# A minibinder at the helical face of a terminase small subunit

The target is the terminase small subunit from Rhodovirinae: MDLYNASLGEEEPETIELTHEQYEEAKAHFADIIAKGEAARRLAENDDFKLLIMQGYFVDEPSRMAELLSSGRLNDKVADDCTESIKAVGKFRNYMKNIVEQSNMAQDELKGLEEARDLAIKEAAGE

The starting design is a 91-residue minibinder: SRREKLERILELIEELAARTDNEFIAFTLQFYFRPFRKFRRIPPRFRRHAIRRLRRFIERVQRSNLSPEDRRFGEKAREIIRLLDELLEEE

The two are predicted to dock like this:
Amino acid sequence: MDLYNASLGEEEPETIELTHEQYEEAKAHFADIIAKGEAARRLAENDDFKLLIMQGYFVDEPSRMAELLSSGRLNDKVADDCTESIKAVGKFRNYMKNIVEQSNMAQDELKGLEEARDLAIKEAAGE
Amino acid sequence: SRREKLERILELIEELAARTDNEFIAFTLQFYFRPFRKFRRIPPRFRRHAIRRLRRFIERVQRSNLSPEDRRFGEKAREIIRLLDELLEEE
């Protein structure tokens, strides 16, 4: 049963593009995004992840590399490698932030999808 | 005209989806494309809801860290929001 075509009556609207299959596909996609966000939150609570990644890779390593760069003693090639390593840390940190942020957005989209479904069911019931 | 606004909205959805490498954003925009392609087939009482959902989603993307670092994405996002607001006033 389509979300927007739950009622058969005076105006017989065609299925409006949200078939049951399309609804289930979107729901599954948002659920997958949400599940990845929950996994990221579990990682943030893991002591090994806190020690090695949140503190070690995200904070301690870039701080050490920045200190090396500020020394002025690195040749150009080593300094470039060091700079690229700092940039790589930033990219990984952003990857993790984006997983959590899009999980929050997917939760809102899923809520909106369920609200549309509830409205279609209510209309079919004559309410 | 309303038809011209809807045609432009559809173009903008596709352009926004093409200007991001974020799979969630692209999927969600393509998900919204379908009901707007056949907007007249949306029951009248749900049209406001559909407009508001798409508007809200695009606005949230713009304010998020997920927003592409692409000036044209931002310009097109503002344009579609204006069109959606105009369409909402007509509904």

The site spans two helical stretches of the target, roughly Gln22 to Ile33 and Asn98 to Glu123, plus the loop around Ile16 and Leu18. Binder helix 2 lays aromatic side chains against it, while helix 3 presents arginines to its acidic residues.

All structures here are predictions, and every change in binding is a computed judgement of them rather than a measurement. Each step modifies the running best, initially the starting design.

## The acidic flank and the aromatic centre

The first step, R60A, is predicted to be tolerated. Binder Arg60, in helix 3, rests against target Met105 and forms a salt bridge with Asp108. Alanine loses the bridge and only grazes Met105, so this ion pair appears dispensable. Substitutions that make no difference are not carried forward.

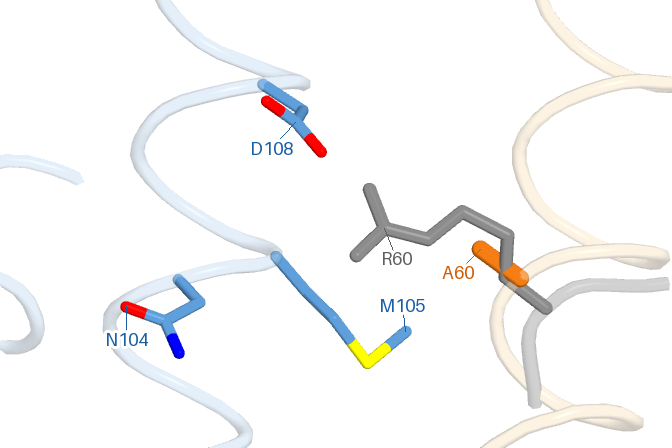
R60A near target Asn104, Met105 and Asp108, with the old side chain gray, the new one orange and target residues blue. Only one of the repeated predictions is pictured each time, with dashes for its possible hydrogen bonds; some don't hold up in repeat predictions, and the text doesn't count them.

F31W/R56E/L66V is predicted to be damaging. The larger ring at binder position 31 trades target Leu18 for Gln22 and Tyr23, and Val66, in a binder loop, trades Gln102 for Met105. Binder Glu56 loses arginine's salt bridge to target Asp108. Placing a negative charge near an acidic surface is a plausible cost, but the three effects cannot be separated.

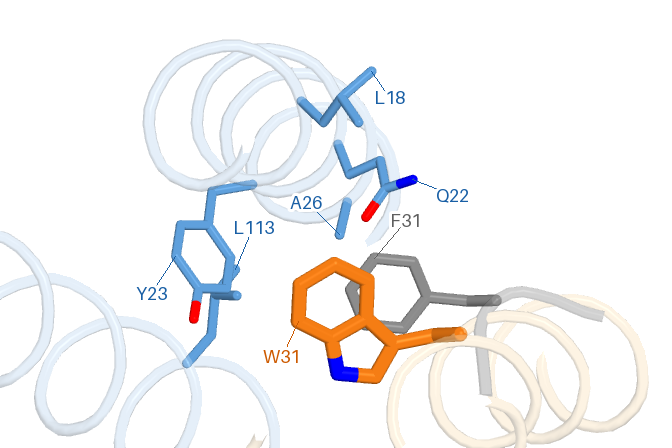
F31W among target Leu18, Gln22, Tyr23, Ala26 and Leu113.

For F24Y, the prediction is severe damage. Binder Phe24 sits between the two target stretches, against Phe30, Ile33, Gln102, Met105 and Ala106. Tyrosine keeps those neighbours, but binder Phe27 and Thr28 lose contact with target Glu25 and Glu109, respectively. The added hydroxyl probably fits poorly in this largely nonpolar pocket, where it would shed water without gaining a hydrogen bond.

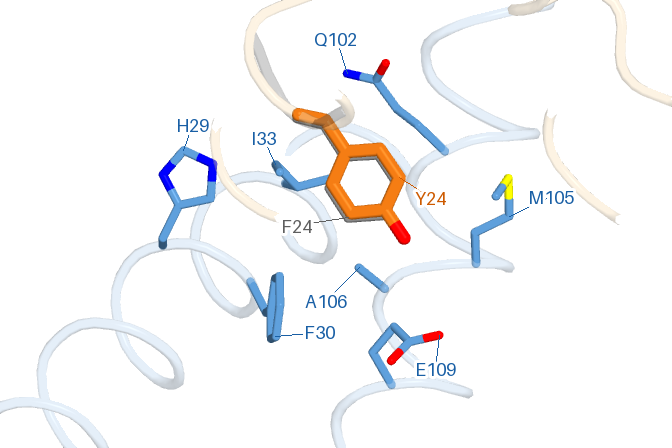
F24Y with target Phe30, Ile33, Gln102, Met105 and Ala106.

## Around the target's N-terminal loop and the interface edges

F46W, in helix 3, is predicted to be tolerated. Binder Phe46 touches target Tyr4, Leu119 and Glu123. Tryptophan leaves Tyr4, adds Ile16, Ala116 and Ala120, and donates a hydrogen bond to Glu123. The contacts do not explain why this brings no gain.

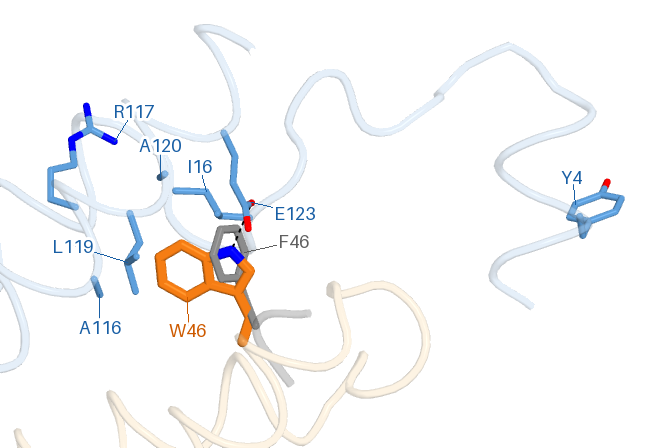
F46W beside target Tyr4, Ile16, Ala116, Leu119, Ala120 and Glu123.

Next comes P35I, which is predicted to be advantageous. Binder Pro35, within helix 2, has no lasting target contact, whereas isoleucine reaches target Leu18. The binder also shifts, bringing its Phe46 against target Ala120 and its His49 against Glu115 and Ala116. Proline cannot donate a helical backbone hydrogen bond, so the benefit may come from a more regular helix as well as new nonpolar contact. The P35I design becomes the running best.

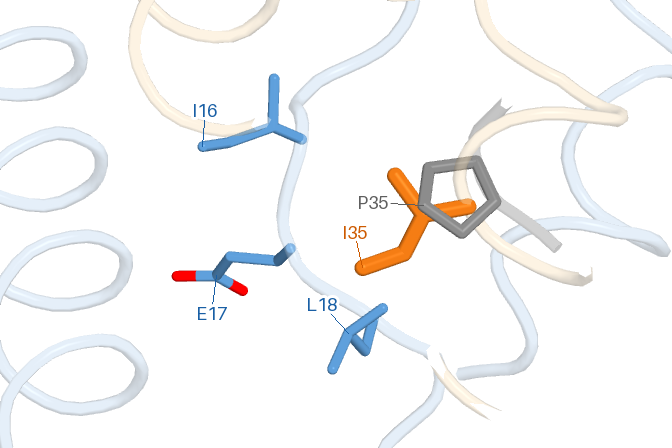
P35I next to target Ile16, Glu17 and Leu18.

R34H/R41L/L66Y is predicted to be strongly damaging. Binder positions 34 and 41 only skim the target before and after. Tyr66 keeps target Asn98 and Gln102 but loses Met105, which Leu66 touches in the running best, and binder His49 loses Glu115 and Leu119. Removing positive charges near an acidic target may hurt, as may the bulkier loop residue; neither is isolated.

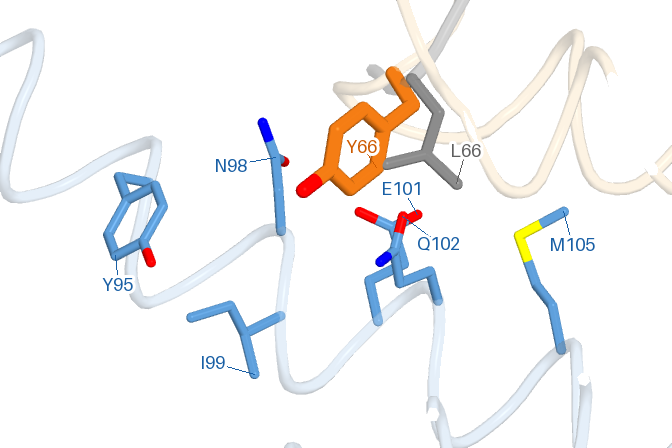
L66Y near target Asn98, Glu101, Gln102 and Met105.

With K38R, predicted binding is essentially unchanged. Binder Lys38 brushes target Leu3, while arginine settles against Tyr4. Binder Arg53 meanwhile exchanges its salt bridge to target Asp108 for one to Glu17, so gains and losses may cancel.

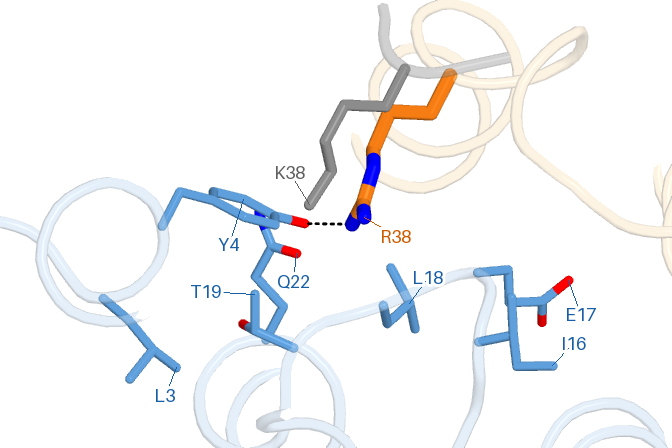
K38R with target Leu3, Tyr4, Glu17 and Gln22.

## Along helices 3 and 2

R63V is predicted to be neutral. Neither side chain at this helix 3 position holds a contact with the target, which fits the outcome, although some packing against target Ile16 and Leu18 is lost elsewhere.

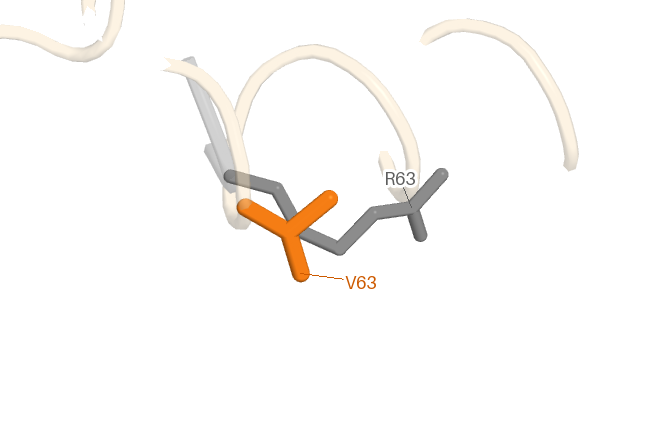
R63V, with no target residue near enough to draw.

The R60Q substitution is also predicted to be tolerated. Glutamine stays against target Met105 and replaces the Asp108 salt bridge with a hydrogen bond as the binder shifts. Like alanine earlier, it suggests that position 60 needs no charge.

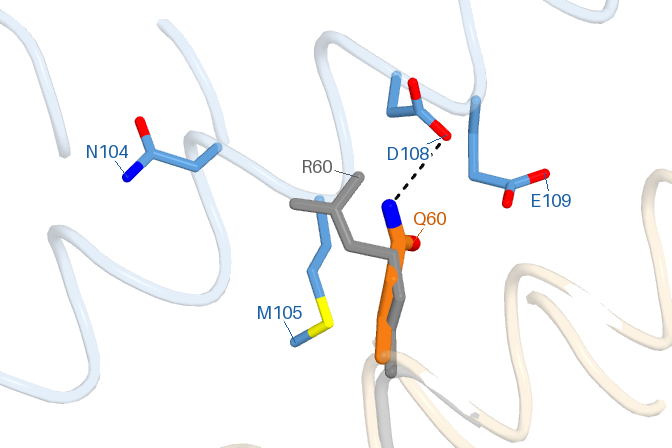
R60Q alongside target Asn104, Met105, Asp108 and Glu109.

Heavy damage is predicted for E23N/F24L/R53P. Binder position 23 remains at the fringe of target His29, and Leu24 keeps phenylalanine's pocket neighbours. Pro53, however, gives up arginine's salt bridges to target Asp108 and Glu109, its hydrogen bond to the Asp108 backbone and its contact with Gly112, and the binder moves. Proline may also distort helix 3, making it the leading suspect, though it is not tested alone.

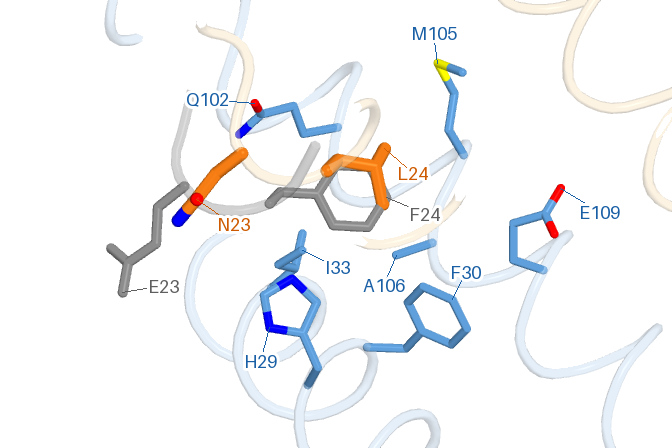
F24L and E23N with target His29, Phe30, Ile33 and Met105.

K38Y leaves predicted binding about where it was. Binder Lys38 has only a glancing contact with target Leu3 and tyrosine finds no steady partner, so little seems to be at stake.

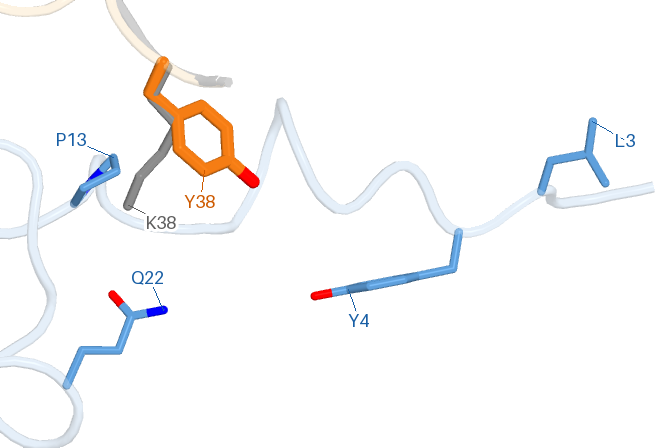
K38Y near target Leu3, Tyr4, Pro13 and Gln22.

Together, F31Y/R34F/L66M are predicted to be tolerated. Binder Tyr31 retains target Leu18 but loses Ala26 and Leu113, Phe34 leans on Gln22, and Met66 exchanges Met105 for Glu101. These binder positions may be permissive, or their effects may offset each other.

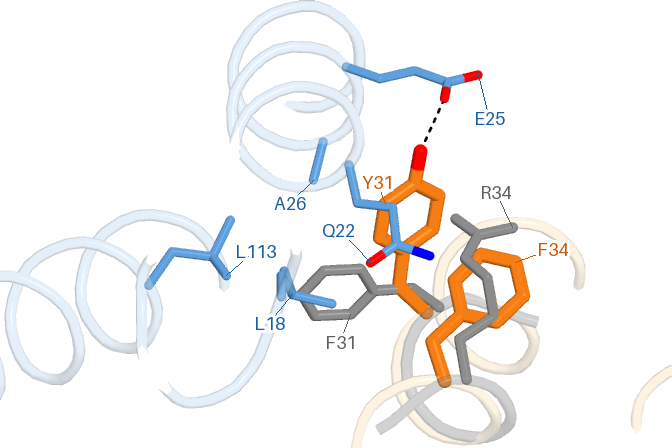
F31Y and R34F facing target Leu18, Gln22, Glu25, Ala26 and Leu113.

E23R makes no appreciable predicted difference. Both glutamate and arginine merely graze target His29, and tolerance of a charge reversal suggests that binder position 23 contributes little.

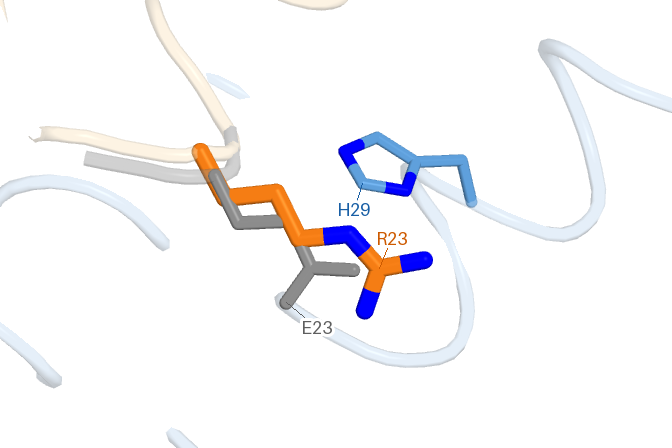
E23R beside target His29.

On its own, F24L is predicted to be tolerated. Leucine touches the same target residues as phenylalanine, including Phe30, Ile33 and Met105, so the pocket apparently accepts a nonpolar side chain without a ring. This strengthens the suspicion that R53P drives the damage in E23N/F24L/R53P.

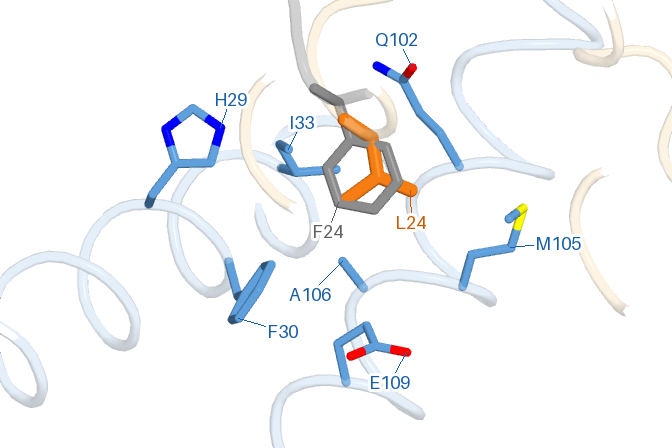
F24L among target Phe30, Ile33, Gln102, Met105 and Ala106.

The prediction for R34N is neutral. Asparagine sits against target Gln22, which arginine only brushes, while binder Phe31 and Ile35 lose touch with target Leu18. A long, charged side chain seems unnecessary here.

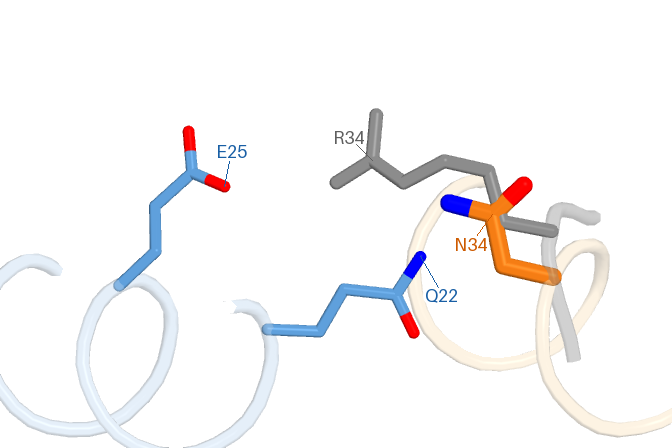
R34N near target Gln22 and Glu25.

Y32F/I35M/N65M is predicted to be very damaging. Removing the hydroxyl of binder Tyr32 removes its hydrogen bond to target Glu109, although the ring stays in contact. Binder Met35 loses isoleucine's contact with target Leu18, and position 65 stays marginal. Because the Leu18 contact also disappears in tolerated steps, the hydrogen bond is an attractive explanation, but an unproven one.

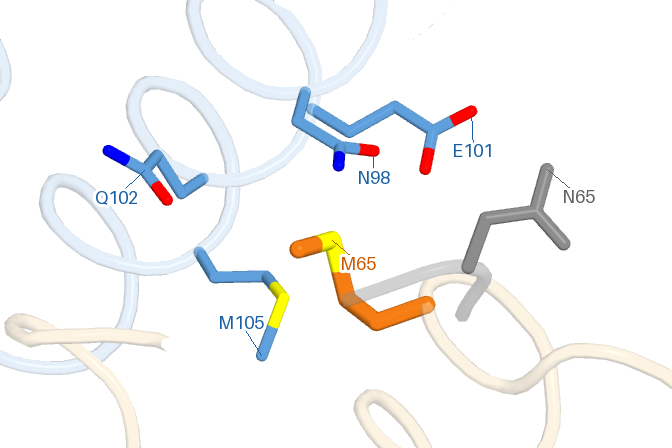
N65M by target Asn98, Glu101, Gln102 and Met105.

F24W/T28A/R60K likewise brings a large predicted loss. Binder Trp24 keeps the pocket contacts and extends to target Glu109, while Ala28 and Tyr32 no longer pack against that residue. Binder Lys60 keeps the Asp108 salt bridge but leaves Met105. Since position 60 accepts other substitutions, an oversized ring or the missing threonine is the likelier cause.

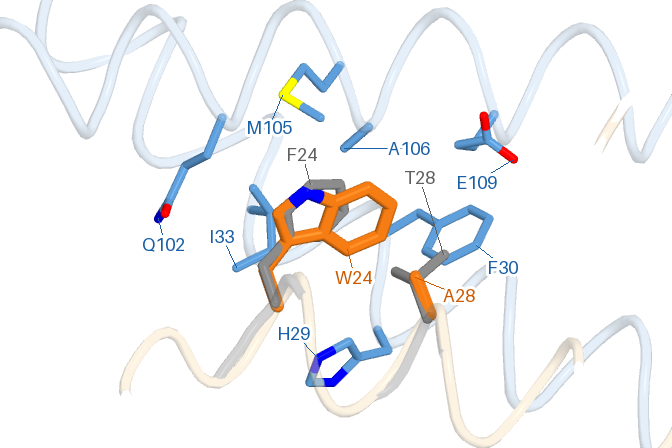
F24W and T28A with target Phe30, Ile33, Met105, Ala106 and Glu109.

## The binder's connecting loop and the acidic flank

K38N/I42M/E89A is predicted to be advantageous. Binder Asn38 and Met42 only skim target Ile16, which Ile42 had packed against, and position 89 in helix 4 has no steady contact either way. Nearby, binder Pro43 moves from target Ile16 to Glu123, and Arg45 gains a hydrogen bond to the backbone of target Glu127. The loop may settle better against the target's C-terminal end, but no single substitution can take the credit. All three join P35I in the running best.

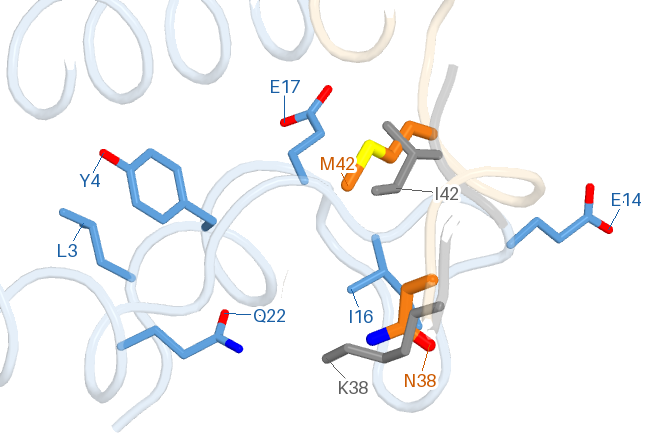
K38N and I42M near target Leu3, Ile16 and Glu17.

On this background, R60Q is again predicted to be tolerated. Glutamine hydrogen-bonds to target Asp108 in place of arginine's salt bridge and gives up packing against Met105 and Asp108, apparently at little cost. Arg60 stays.

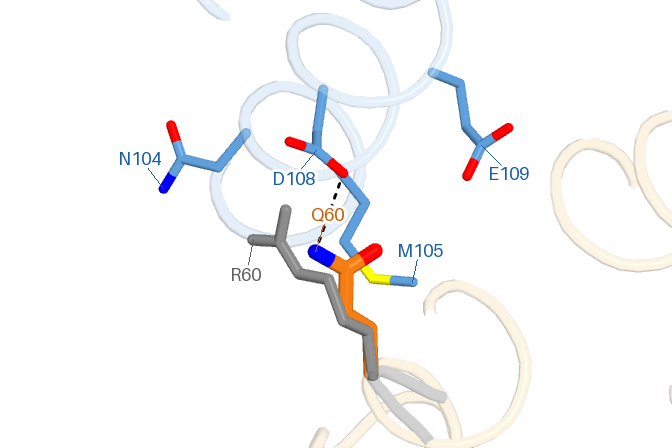
R60Q with target Asn104, Met105, Asp108 and Glu109.

## The whole interface

The overall best design carries P35I/K38N/I42M/E89A. It is predicted to bind far better than the starting design, with a confidently modelled interface.

Its sequence is: SRREKLERILELIEELAARTDNEFIAFTLQFYFRIFRNFRRMPPRFRRHAIRRLRRFIERVQRSNLSPEDRRFGEKAREIIRLLDELLAEE

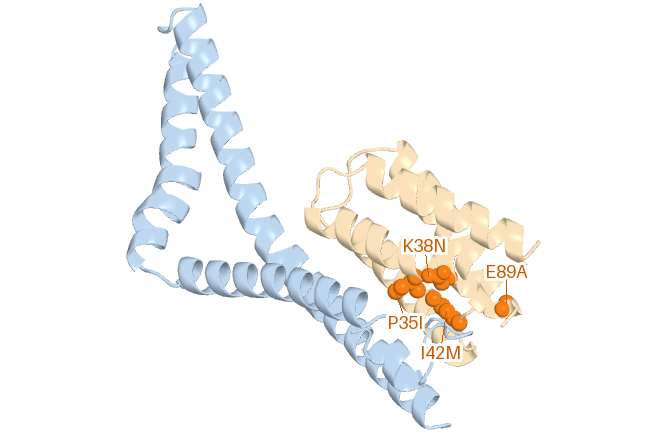
The final complex, with the target pale blue, the binder pale orange and side chains that differ from the start as orange spheres.

The predictions favor a nonpolar centre on binder helix 2. Position 24 suits phenylalanine or leucine in the pocket around target Phe30, Ile33 and Met105; tyrosine is strongly disfavored, and tryptophan is suspect. Binder Phe27 and Phe31 extend this surface across target Ala26, and isoleucine is preferred to proline at position 35.

Around that centre, the favored designs give the target's acids polar partners. Binder Thr28 and Tyr32 meet Glu109, Arg53 bridges Asp108 and Glu109, Arg56 pairs with Asp108, and Arg45 with Glu123. Proline at 53, glutamate at 56 and loss of the hydroxyls at 28 or 32 are best avoided, though that evidence comes only from combined substitutions. Binder positions 23, 34, 38, 46, 60 and 63 accept the single substitutions tried, while Asn38, Met42 and Ala89 are favored as a group.